Designing a nanobody against PqqD

The starting design was a nanobody (VHH) set against PqqD, a pyrroloquinoline quinone biosynthesis protein from candidate division MSBL1. All structures and effects described here were computed, and none was measured at the bench.

Target sequence: MELSKHAKVRMEKFGAVIFDTLKEDVFTTNEQGAEIVQLLQNGKSQREIIEELTNRYDENHDDIASDVNNFLDELAEKEILVGVE

Starting nanobody: QVQLVESGGGLVRPGGSLRLSCAASGSVSSTMIYGWYRQAPGKQRELVARIVSPSRIDYADSVKGRFTISRDNAKNAVYLQMNSLKPEDTAVYYCNAYYLFGGSEEYWGQGTQVTVSS

Predicted structure:
Amino acid sequence: MELSKHAKVRMEKFGAVIFDTLKEDVFTTNEQGAEIVQLLQNGKSQREIIEELTNRYDENHDDIASDVNNFLDELAEKEILVGVE
Amino acid sequence: QVQLVESGGGLVRPGGSLRLSCAASGSVSSTMIYGWYRQAPGKQRELVARIVSPSRIDYADSVKGRFTISRDNAKNAVYLQMNSLKPEDTAVYYCNAYYLFGGSEEYWGQGTQVTVSS
Repeated sequence: MELSKHAKVRMEKFGAVIFDTLKEDVFTTNEQGAEIVQLLQNGKSQREIIEELTNRYDENHDDIASDVNNFLDELAEKEILVGVE
Repeated sequence: QVQLVESGGGLVRPGGSLRLSCAASGSVSSTMIYGWYRQAPGKQRELVARIVSPSRIDYADSVKGRFTISRDNAKNAVYLQMNSLKPEDTAVYYCNAYYLFGGSEEYWGQGTQVTVSS
């Protein structure tokens, strides 16, 4: 999975701003959602993202996995993320 | 969404204590980030306390050592224990929540008045 070539990302203090250059739509994230976007930009897999964020937030692994998967599903629905299974 | 309802505000003398409660309902997750904010007349809304994760809790400097935020995921409730209250703590207190990994959406209660006066 990877960010769409039409998704342009700007990191801000409040989160990430993602501009879809094809649809001319904007999606903004909170600060923690921006961490997922940054990991995607760095080529991390879904498993790697879940592992890193589980350690970062010291939360239950299954709860983090569920939250990450829900966020990635939202990005896929908006066509910001492609190649999602 | 998520609906938030605060309770527990009221009038208290300086040095007293209050416990604020926030009941969350709707599409709540176990990893929701909860916070308490306050706004005094003529001032900007400010963060009082926030639970980012079990190991990370943020407090405003002005309330450290006096206020304690906690949550009970079984009840979908968030609490603010306020001890050693001062007149400067007088404000409307708001419960806030957002998903740990989400868009820019945040949820707010309608607020509960806390008045600290002789």

Residues are numbered sequentially along each chain, without an antibody numbering scheme. In the starting model, CDR3 placed F101 in a largely hydrophobic pocket lined by target Q32, I36, L53, Y57, I64, D67, V68 and F71. The surrounding backbone, from Y99 to G103, hydrogen-bonded to target N30, and binder S104 bonded to target T28. CDR1 faced target E59, D63 and D67, CDR2 lay against target Y57 and E59, and framework R71 formed a salt bridge with that same E59. The start served as the first lead, and each design was built on the current lead and compared with it.

1. T31I/G103T changed CDR1 T31, which touched target E59 and hydrogen-bonded to D67, and CDR3 G103, which bonded backbone to backbone with target N30. The pair was expected to weaken the complex. I31 lay against target E59, D63, I64 and D67, but both old bonds disappeared and binder F101 lost touch with target V68 and F71. A less well seated CDR3 may explain the result, though neither change was tested alone.

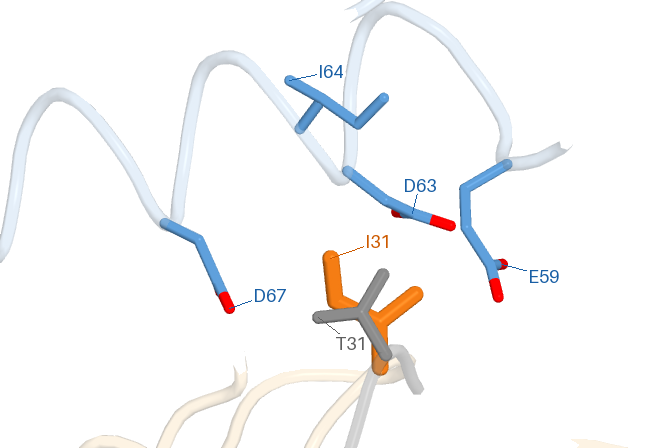
T31I beside target E59, D63, I64 and D67, with the old side chain gray, the new one orange and target residues blue. In every panel, a dashed line is a polar contact in that particular model; a bond that most other predictions lack is treated as absent in the text.

2. G103Y/S104K replaced the binder residues that bonded to the backbones of target N30 and T28. In the model, this appeared to leave the nanobody worse at binding. Y103 reached target F27, E74 and K78, while K104 touched F14 and kept the backbone bond to T28. Those gains apparently did not repay the lost bond from position 103 to N30, the lost side-chain bond to T28 and F101's lost contact with target F71.

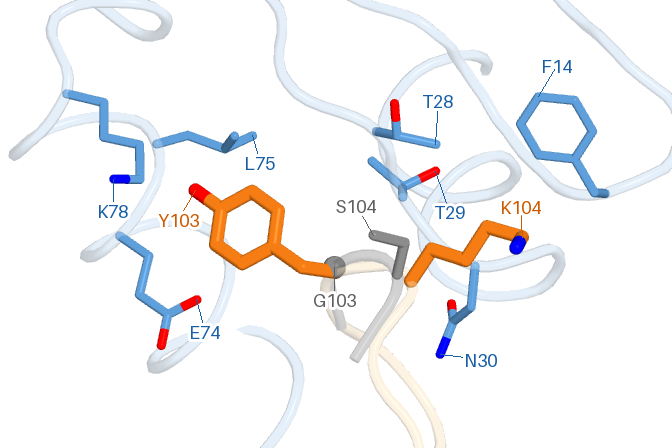
G103Y/S104K with target F14, T28, T29, N30, E74, L75 and K78.

3. S53I/F101M altered CDR2 S53, which hydrogen-bonded to the backbone of target Y57, and the pocket residue F101. The predicted effect on affinity was strongly detrimental, and no reliable complex emerged. Isoleucine has no hydroxyl for that bond, and flexible methionine may fill the pocket less well than a flat ring. Either could have been responsible.

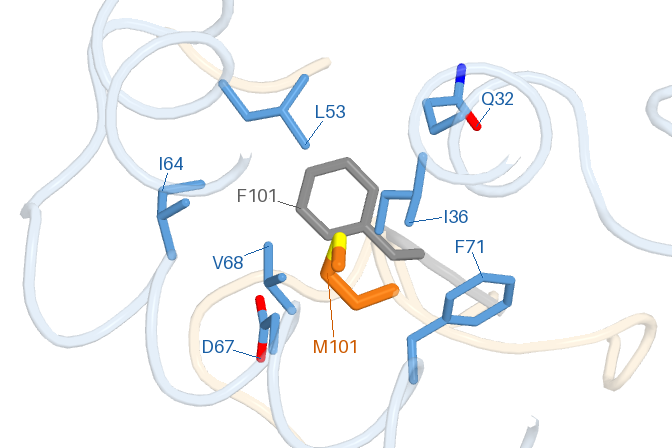
F101M laid onto the earlier design's pose, among target Q32, I36, L53, I64, D67, V68 and F71.

4. T31H/S53L/Y99T changed the binder residues bonded to target D67, Y57 and N30, respectively. The modeling suggested much looser binding than for the current lead, with no trustworthy placement of the nanobody. Losing the S53 hydroxyl was a feature shared with design 3, but all three CDRs had changed at once, so the cause stayed open.

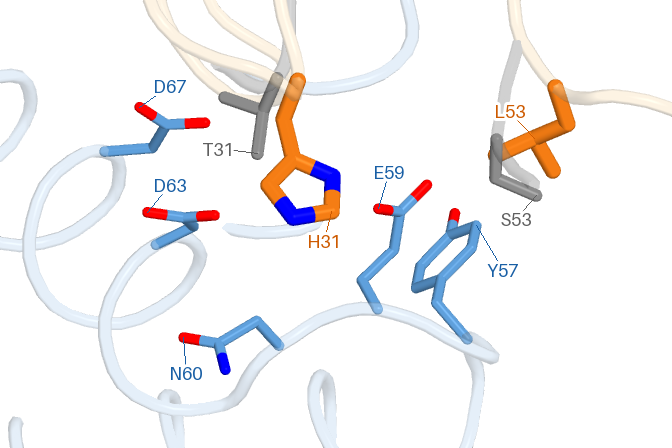
T31H/S53L with target Y57, E59, N60, D63 and D67.

5. V52M/G102W replaced a CDR2 valine resting against target Y57 and a CDR3 glycine whose backbone bonded to target N30. In this variant, the predicted interaction was greatly weakened, and the binding geometry became uncertain. Glycine lets a loop turn tightly and approach a surface closely, so tryptophan plausibly crowded the approach to N30. The longer methionine may also have contributed.

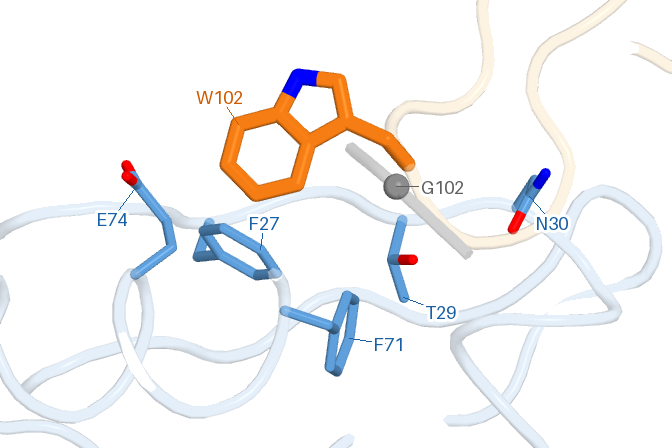
G102W with target F27, T29, N30, F71 and E74.

6. Y99V/S104F changed CDR3 Y99, whose backbone bonded to target N30, and S104, which bonded to target T28. The pair was expected to weaken the complex severely, and the model settled on no dependable pose. Phenylalanine removed a hydroxyl and added bulk beside the target's strand, while valine might have altered the loop's shape. Both explanations remained conjecture.

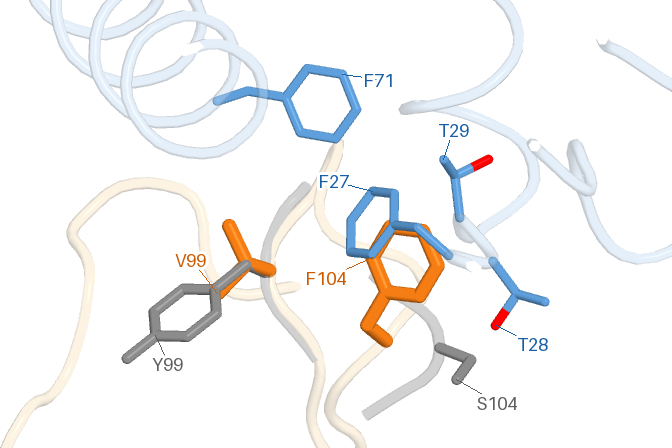
Y99V/S104F laid onto the earlier design's pose, with target F27, T28, T29 and F71.

7. Y98F/G102R altered CDR3 Y98, which only grazed target N30 and Q32, and the N30-bonded G102. In the model, the nanobody appeared far worse at binding and could not be placed with confidence. Y98F removed just a hydroxyl, so the long, charged arginine was the likelier culprit, consistent with design 5.

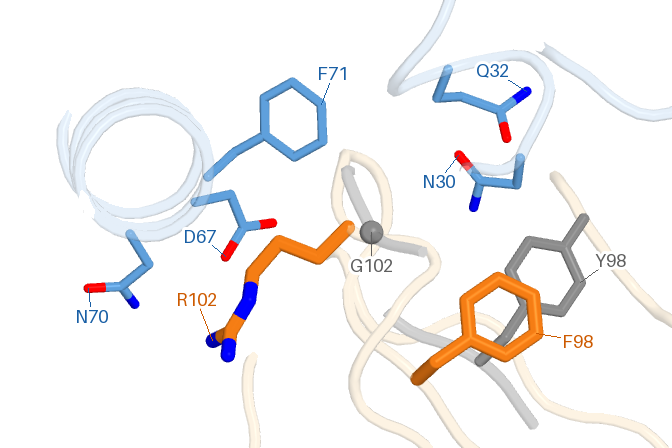
Y98F/G102R with target N30, Q32, D67, N70 and F71.

8. R56N/D58Y changed two CDR2 residues that had no persistent contact with the target. The computed effect on affinity was strongly detrimental, leaving no credible bound arrangement. The contacts did not explain this. The original residues may have supported CDR2's shape, or binder R56 may have complemented the acidic target from a distance.

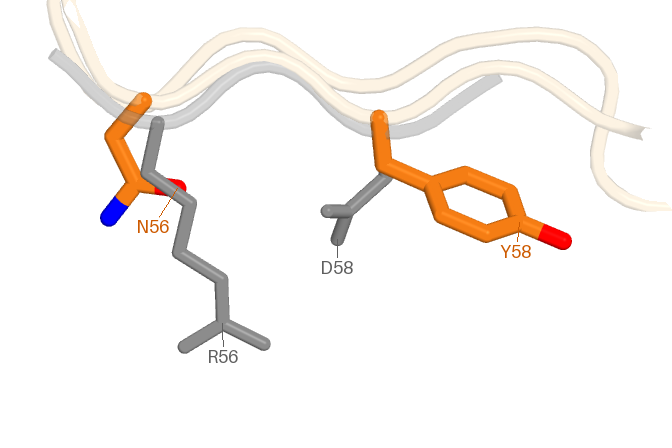
R56N/D58Y laid onto the earlier design's pose, with no target residue close enough to be drawn.

9. S29F/P54K/S55F replaced binder S29, which brushed target D67, P54, which lay against target E59, and S55, at the fringe of target Y57 and D58. The modeling pointed to much looser binding, with no convincing pose. Lysine might seem suited to this acidic patch, but losing proline's rigidity and adding two bulky rings could have outweighed any attraction.

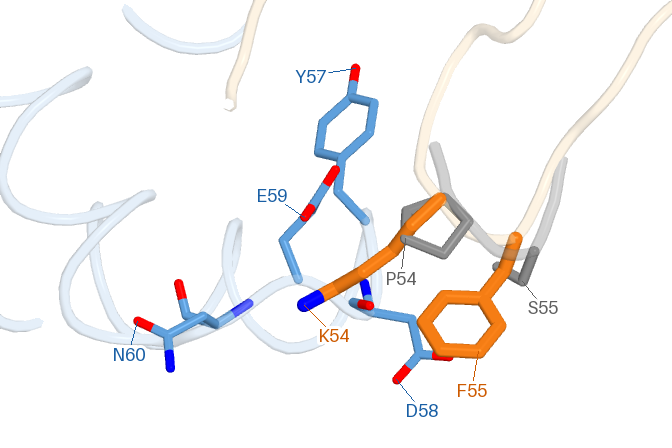
P54K/S55F laid onto the earlier design's pose, with target Y57, D58, E59 and N60.

10. F101I/S104K changed the binder's pocket residue and the serine bonded to target T28. The predicted interaction was greatly weakened, and the nanobody's position was unresolved. S104K had still allowed a bound pose in design 2, which cast suspicion on F101I. A shorter, branched side chain probably could not span the pocket as the ring did.

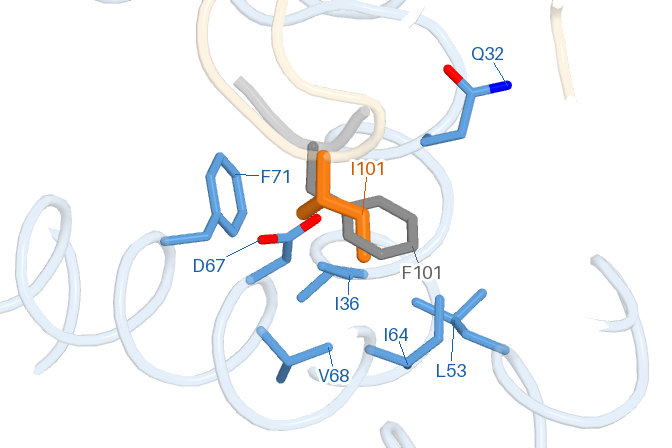
F101I among target Q32, I36, L53, I64, D67, V68 and F71.

11. Y98E/E106D altered CDR3 Y98, which skimmed target N30 and Q32, and E106, which made no lasting target contact. The pair was expected to strengthen the complex greatly, and it became the current lead. E98 hydrogen-bonded to target N30, whose amide can donate to a carboxylate, while D106 stayed clear. In CDR2, V52 gained contact with target Q32, and R56 reached target Y57 and formed a salt bridge with E35. The new N30 bond was an attractive explanation, although E98 was not tested alone.

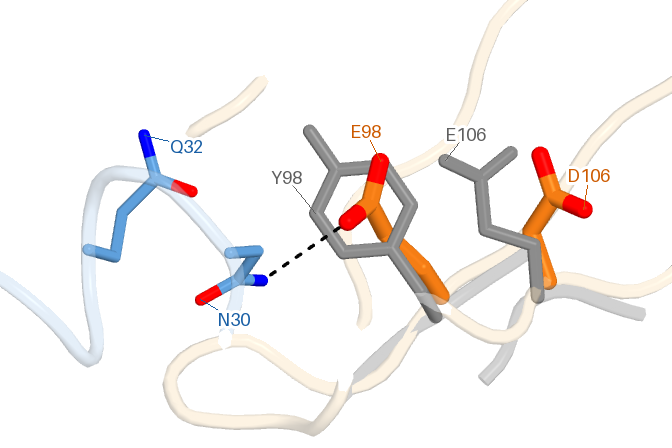
Y98E/E106D with target N30 and Q32.

12. Y99P/G103T/S104G changed binder Y99, backbone-bonded to target N30, G103, now only loosely near target T28 to N30, and S104, bonded to T28. In the model, the nanobody appeared better at binding, and this became the current lead. P99 kept the N30 bond, and T103 lay against target F27 and bonded to T28 through the backbone as G104 let go. Binder S30 and T31 gained backbone bonds to target D67, though S30's bond to D63 and the R56 salt bridge were lost. Proline's stiffness and glycine's freedom may have seated T103 in a way unavailable in design 1.

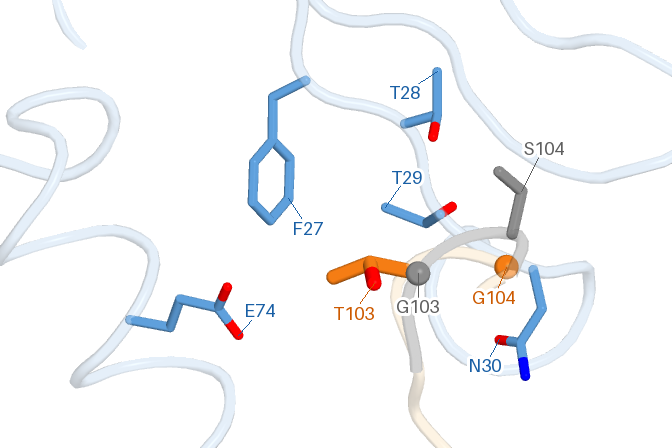
G103T/S104G with target F27, T28, T29, N30 and E74.

13. S29K/S30L/T103N replaced binder S29, marginally near target D67, S30, which touched D63 and backbone-bonded to D67, and T103, which engaged F27 and T28. No appreciable effect on affinity was expected, and the lead was kept. K29 stayed peripheral, and L30 preserved the serine's contacts. N103 lost its hold on the strand, perhaps offset by binder F101 touching target G33 and G102 bonding to target T29.

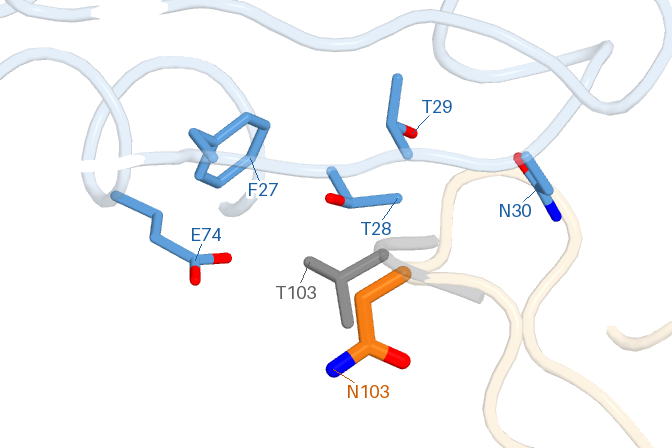
T103N with target F27, T28, T29, N30 and E74.

14. T103G/D106E restored two starting residues, replacing the threonine against target F27 and T28 and an aspartate away from the interface. The modeled complex suggested looser binding than for the current lead. G103 hardly reached the strand, and although the G33 and T29 contacts of design 13 reappeared, binder E98 lost its bond to target N30 and F101 lost target Y57. Adjacent glycines may have left the loop too mobile, or D106 may have mattered indirectly.

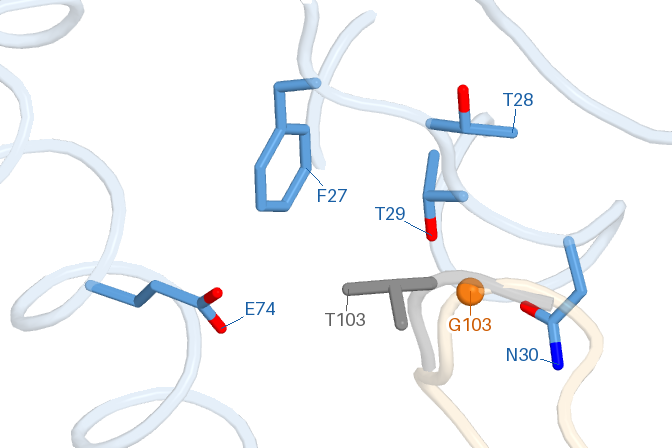
T103G with target F27, T28, T29, N30 and E74.

15. T31I/E105Q changed binder T31, which touched target E59 and D63 and bonded to D67 through both backbone and side chain, and E105, which lacked stable target contacts. The predicted interaction was strengthened, making this the current lead. I31 kept the backbone bond and added hydrophobic contact with target I64, while binder S30 gained a bond to D67. Binder P54 and L100 lost contact with target E59 and Y57, respectively. Q105 stayed clear but may have eased repulsion from the acidic target. Set beside design 1, this suggested that T31I's value depended on the surrounding sequence.

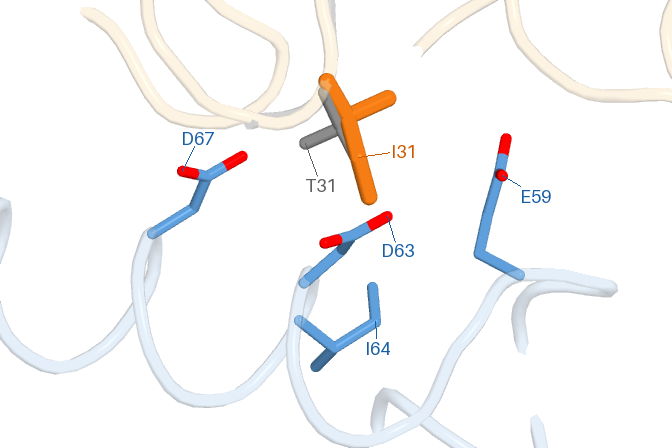
T31I beside target E59, D63, I64 and D67.

16. S29K/G104S altered binder S29, at the edge of target D67, and G104, which just brushed target T29 and N30. The pair was expected to weaken the complex. K29 remained peripheral and S104 regained its bond to target T28, but binder T103 lost its own bond there and F101 lost target Y57. Since S29K had been tolerated in design 13, the likelier cause was serine disturbing T103's arrangement.

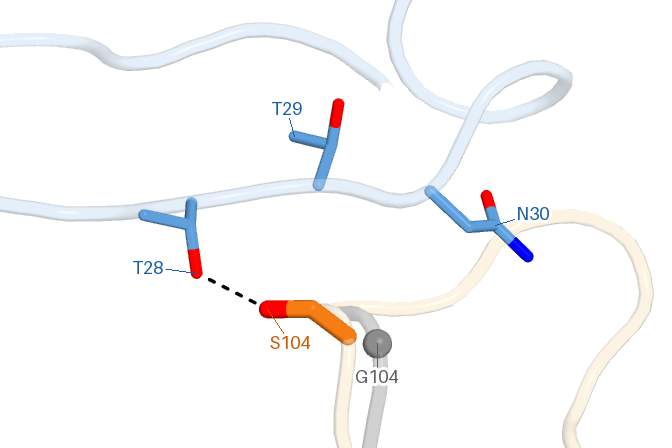
G104S with target T28, T29 and N30.

17. L100W/G102A changed two CDR3 residues backbone-bonded to target N30, with L100 also touching Q32. In the model, the nanobody appeared far worse at binding. Yet W100 reached target Y57, E59 and I64, and A102 kept the N30 bonds and added one to T29. Binder T103 shifted from target T28 toward F71 and E74, and F101 gained G33 but lost Y57. The added bulk may have displaced the loop, though the contacts hardly explained so large a drop.

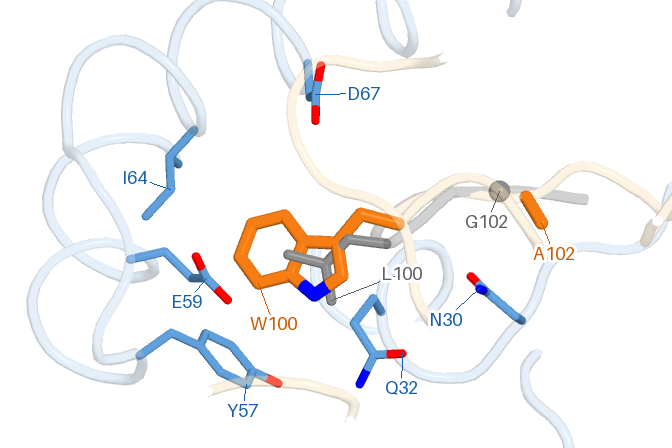
L100W/G102A with target N30, Q32, Y57, E59, I64 and D67.

18. F101W/G102L enlarged the binder's pocket residue and the neighboring glycine bonded to target N30. The predicted effect on affinity was strongly detrimental. W101 retained the pocket contacts and bonded to the backbone of target Q32, and CDR2 regained its salt bridge to E35. However, L102 lost the backbone-to-backbone bond with N30, and T103 lost its bond to target T28. Crowding may have strained the loop despite the extra contacts.

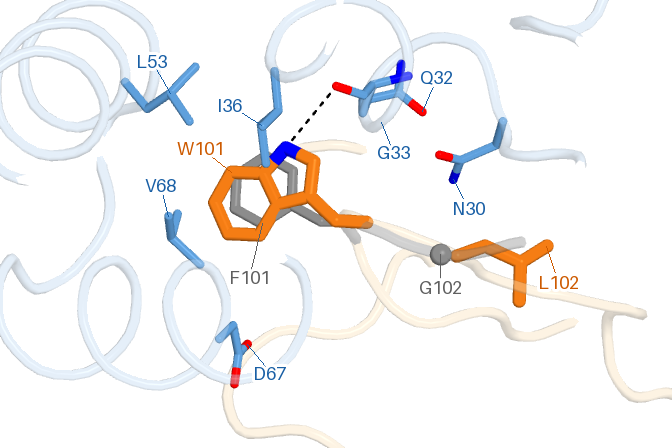
F101W/G102L with target N30, Q32, G33, I36, L53, D67 and V68.

The best design overall was design 15, carrying T31I/Y98E/Y99P/G103T/S104G/E105Q/E106D. It had a confidently modeled interface and was predicted to bind far better than the start.

Final nanobody: QVQLVESGGGLVRPGGSLRLSCAASGSVSSIMIYGWYRQAPGKQRELVARIVSPSRIDYADSVKGRFTISRDNAKNAVYLQMNSLKPEDTAVYYCNAEPLFGTGQDYWGQGTQVTVSS

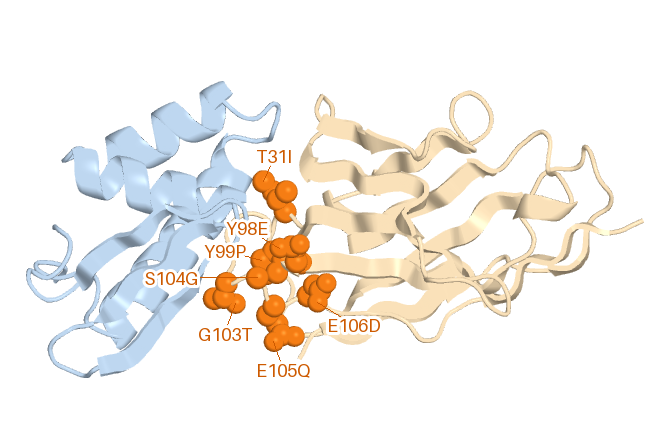
The whole final complex, with the target pale blue, the binder pale orange and side chains that differ from the start as orange spheres.

For this target, the predictions favored phenylalanine at binder position 101 in the hydrophobic pocket, flanked by L100 and a glycine at 102 lying close to target N30. Every design that replaced F101 or G102 fared far worse, although each carried another change. Around this core, they favored a hydrogen-bond acceptor, E98, facing N30, and P99, T103 and G104 together, with the threonine against target F27 and T28. On that background, CDR1 did best with hydrophobic I31 against target I64 and S30 bonding to D67, while framework R71 kept its salt bridge to target E59. D106 and Q105 accompanied gains without engaging the target.

The predictions argued against any side chain at binder position 102, smaller or larger replacements for F101, bulk at 104 and remodeling CDR2, particularly by removing the S53 hydroxyl. Extra contacts alone did not bring better predicted binding when they came with a disturbed CDR3 backbone along target T28 to N30.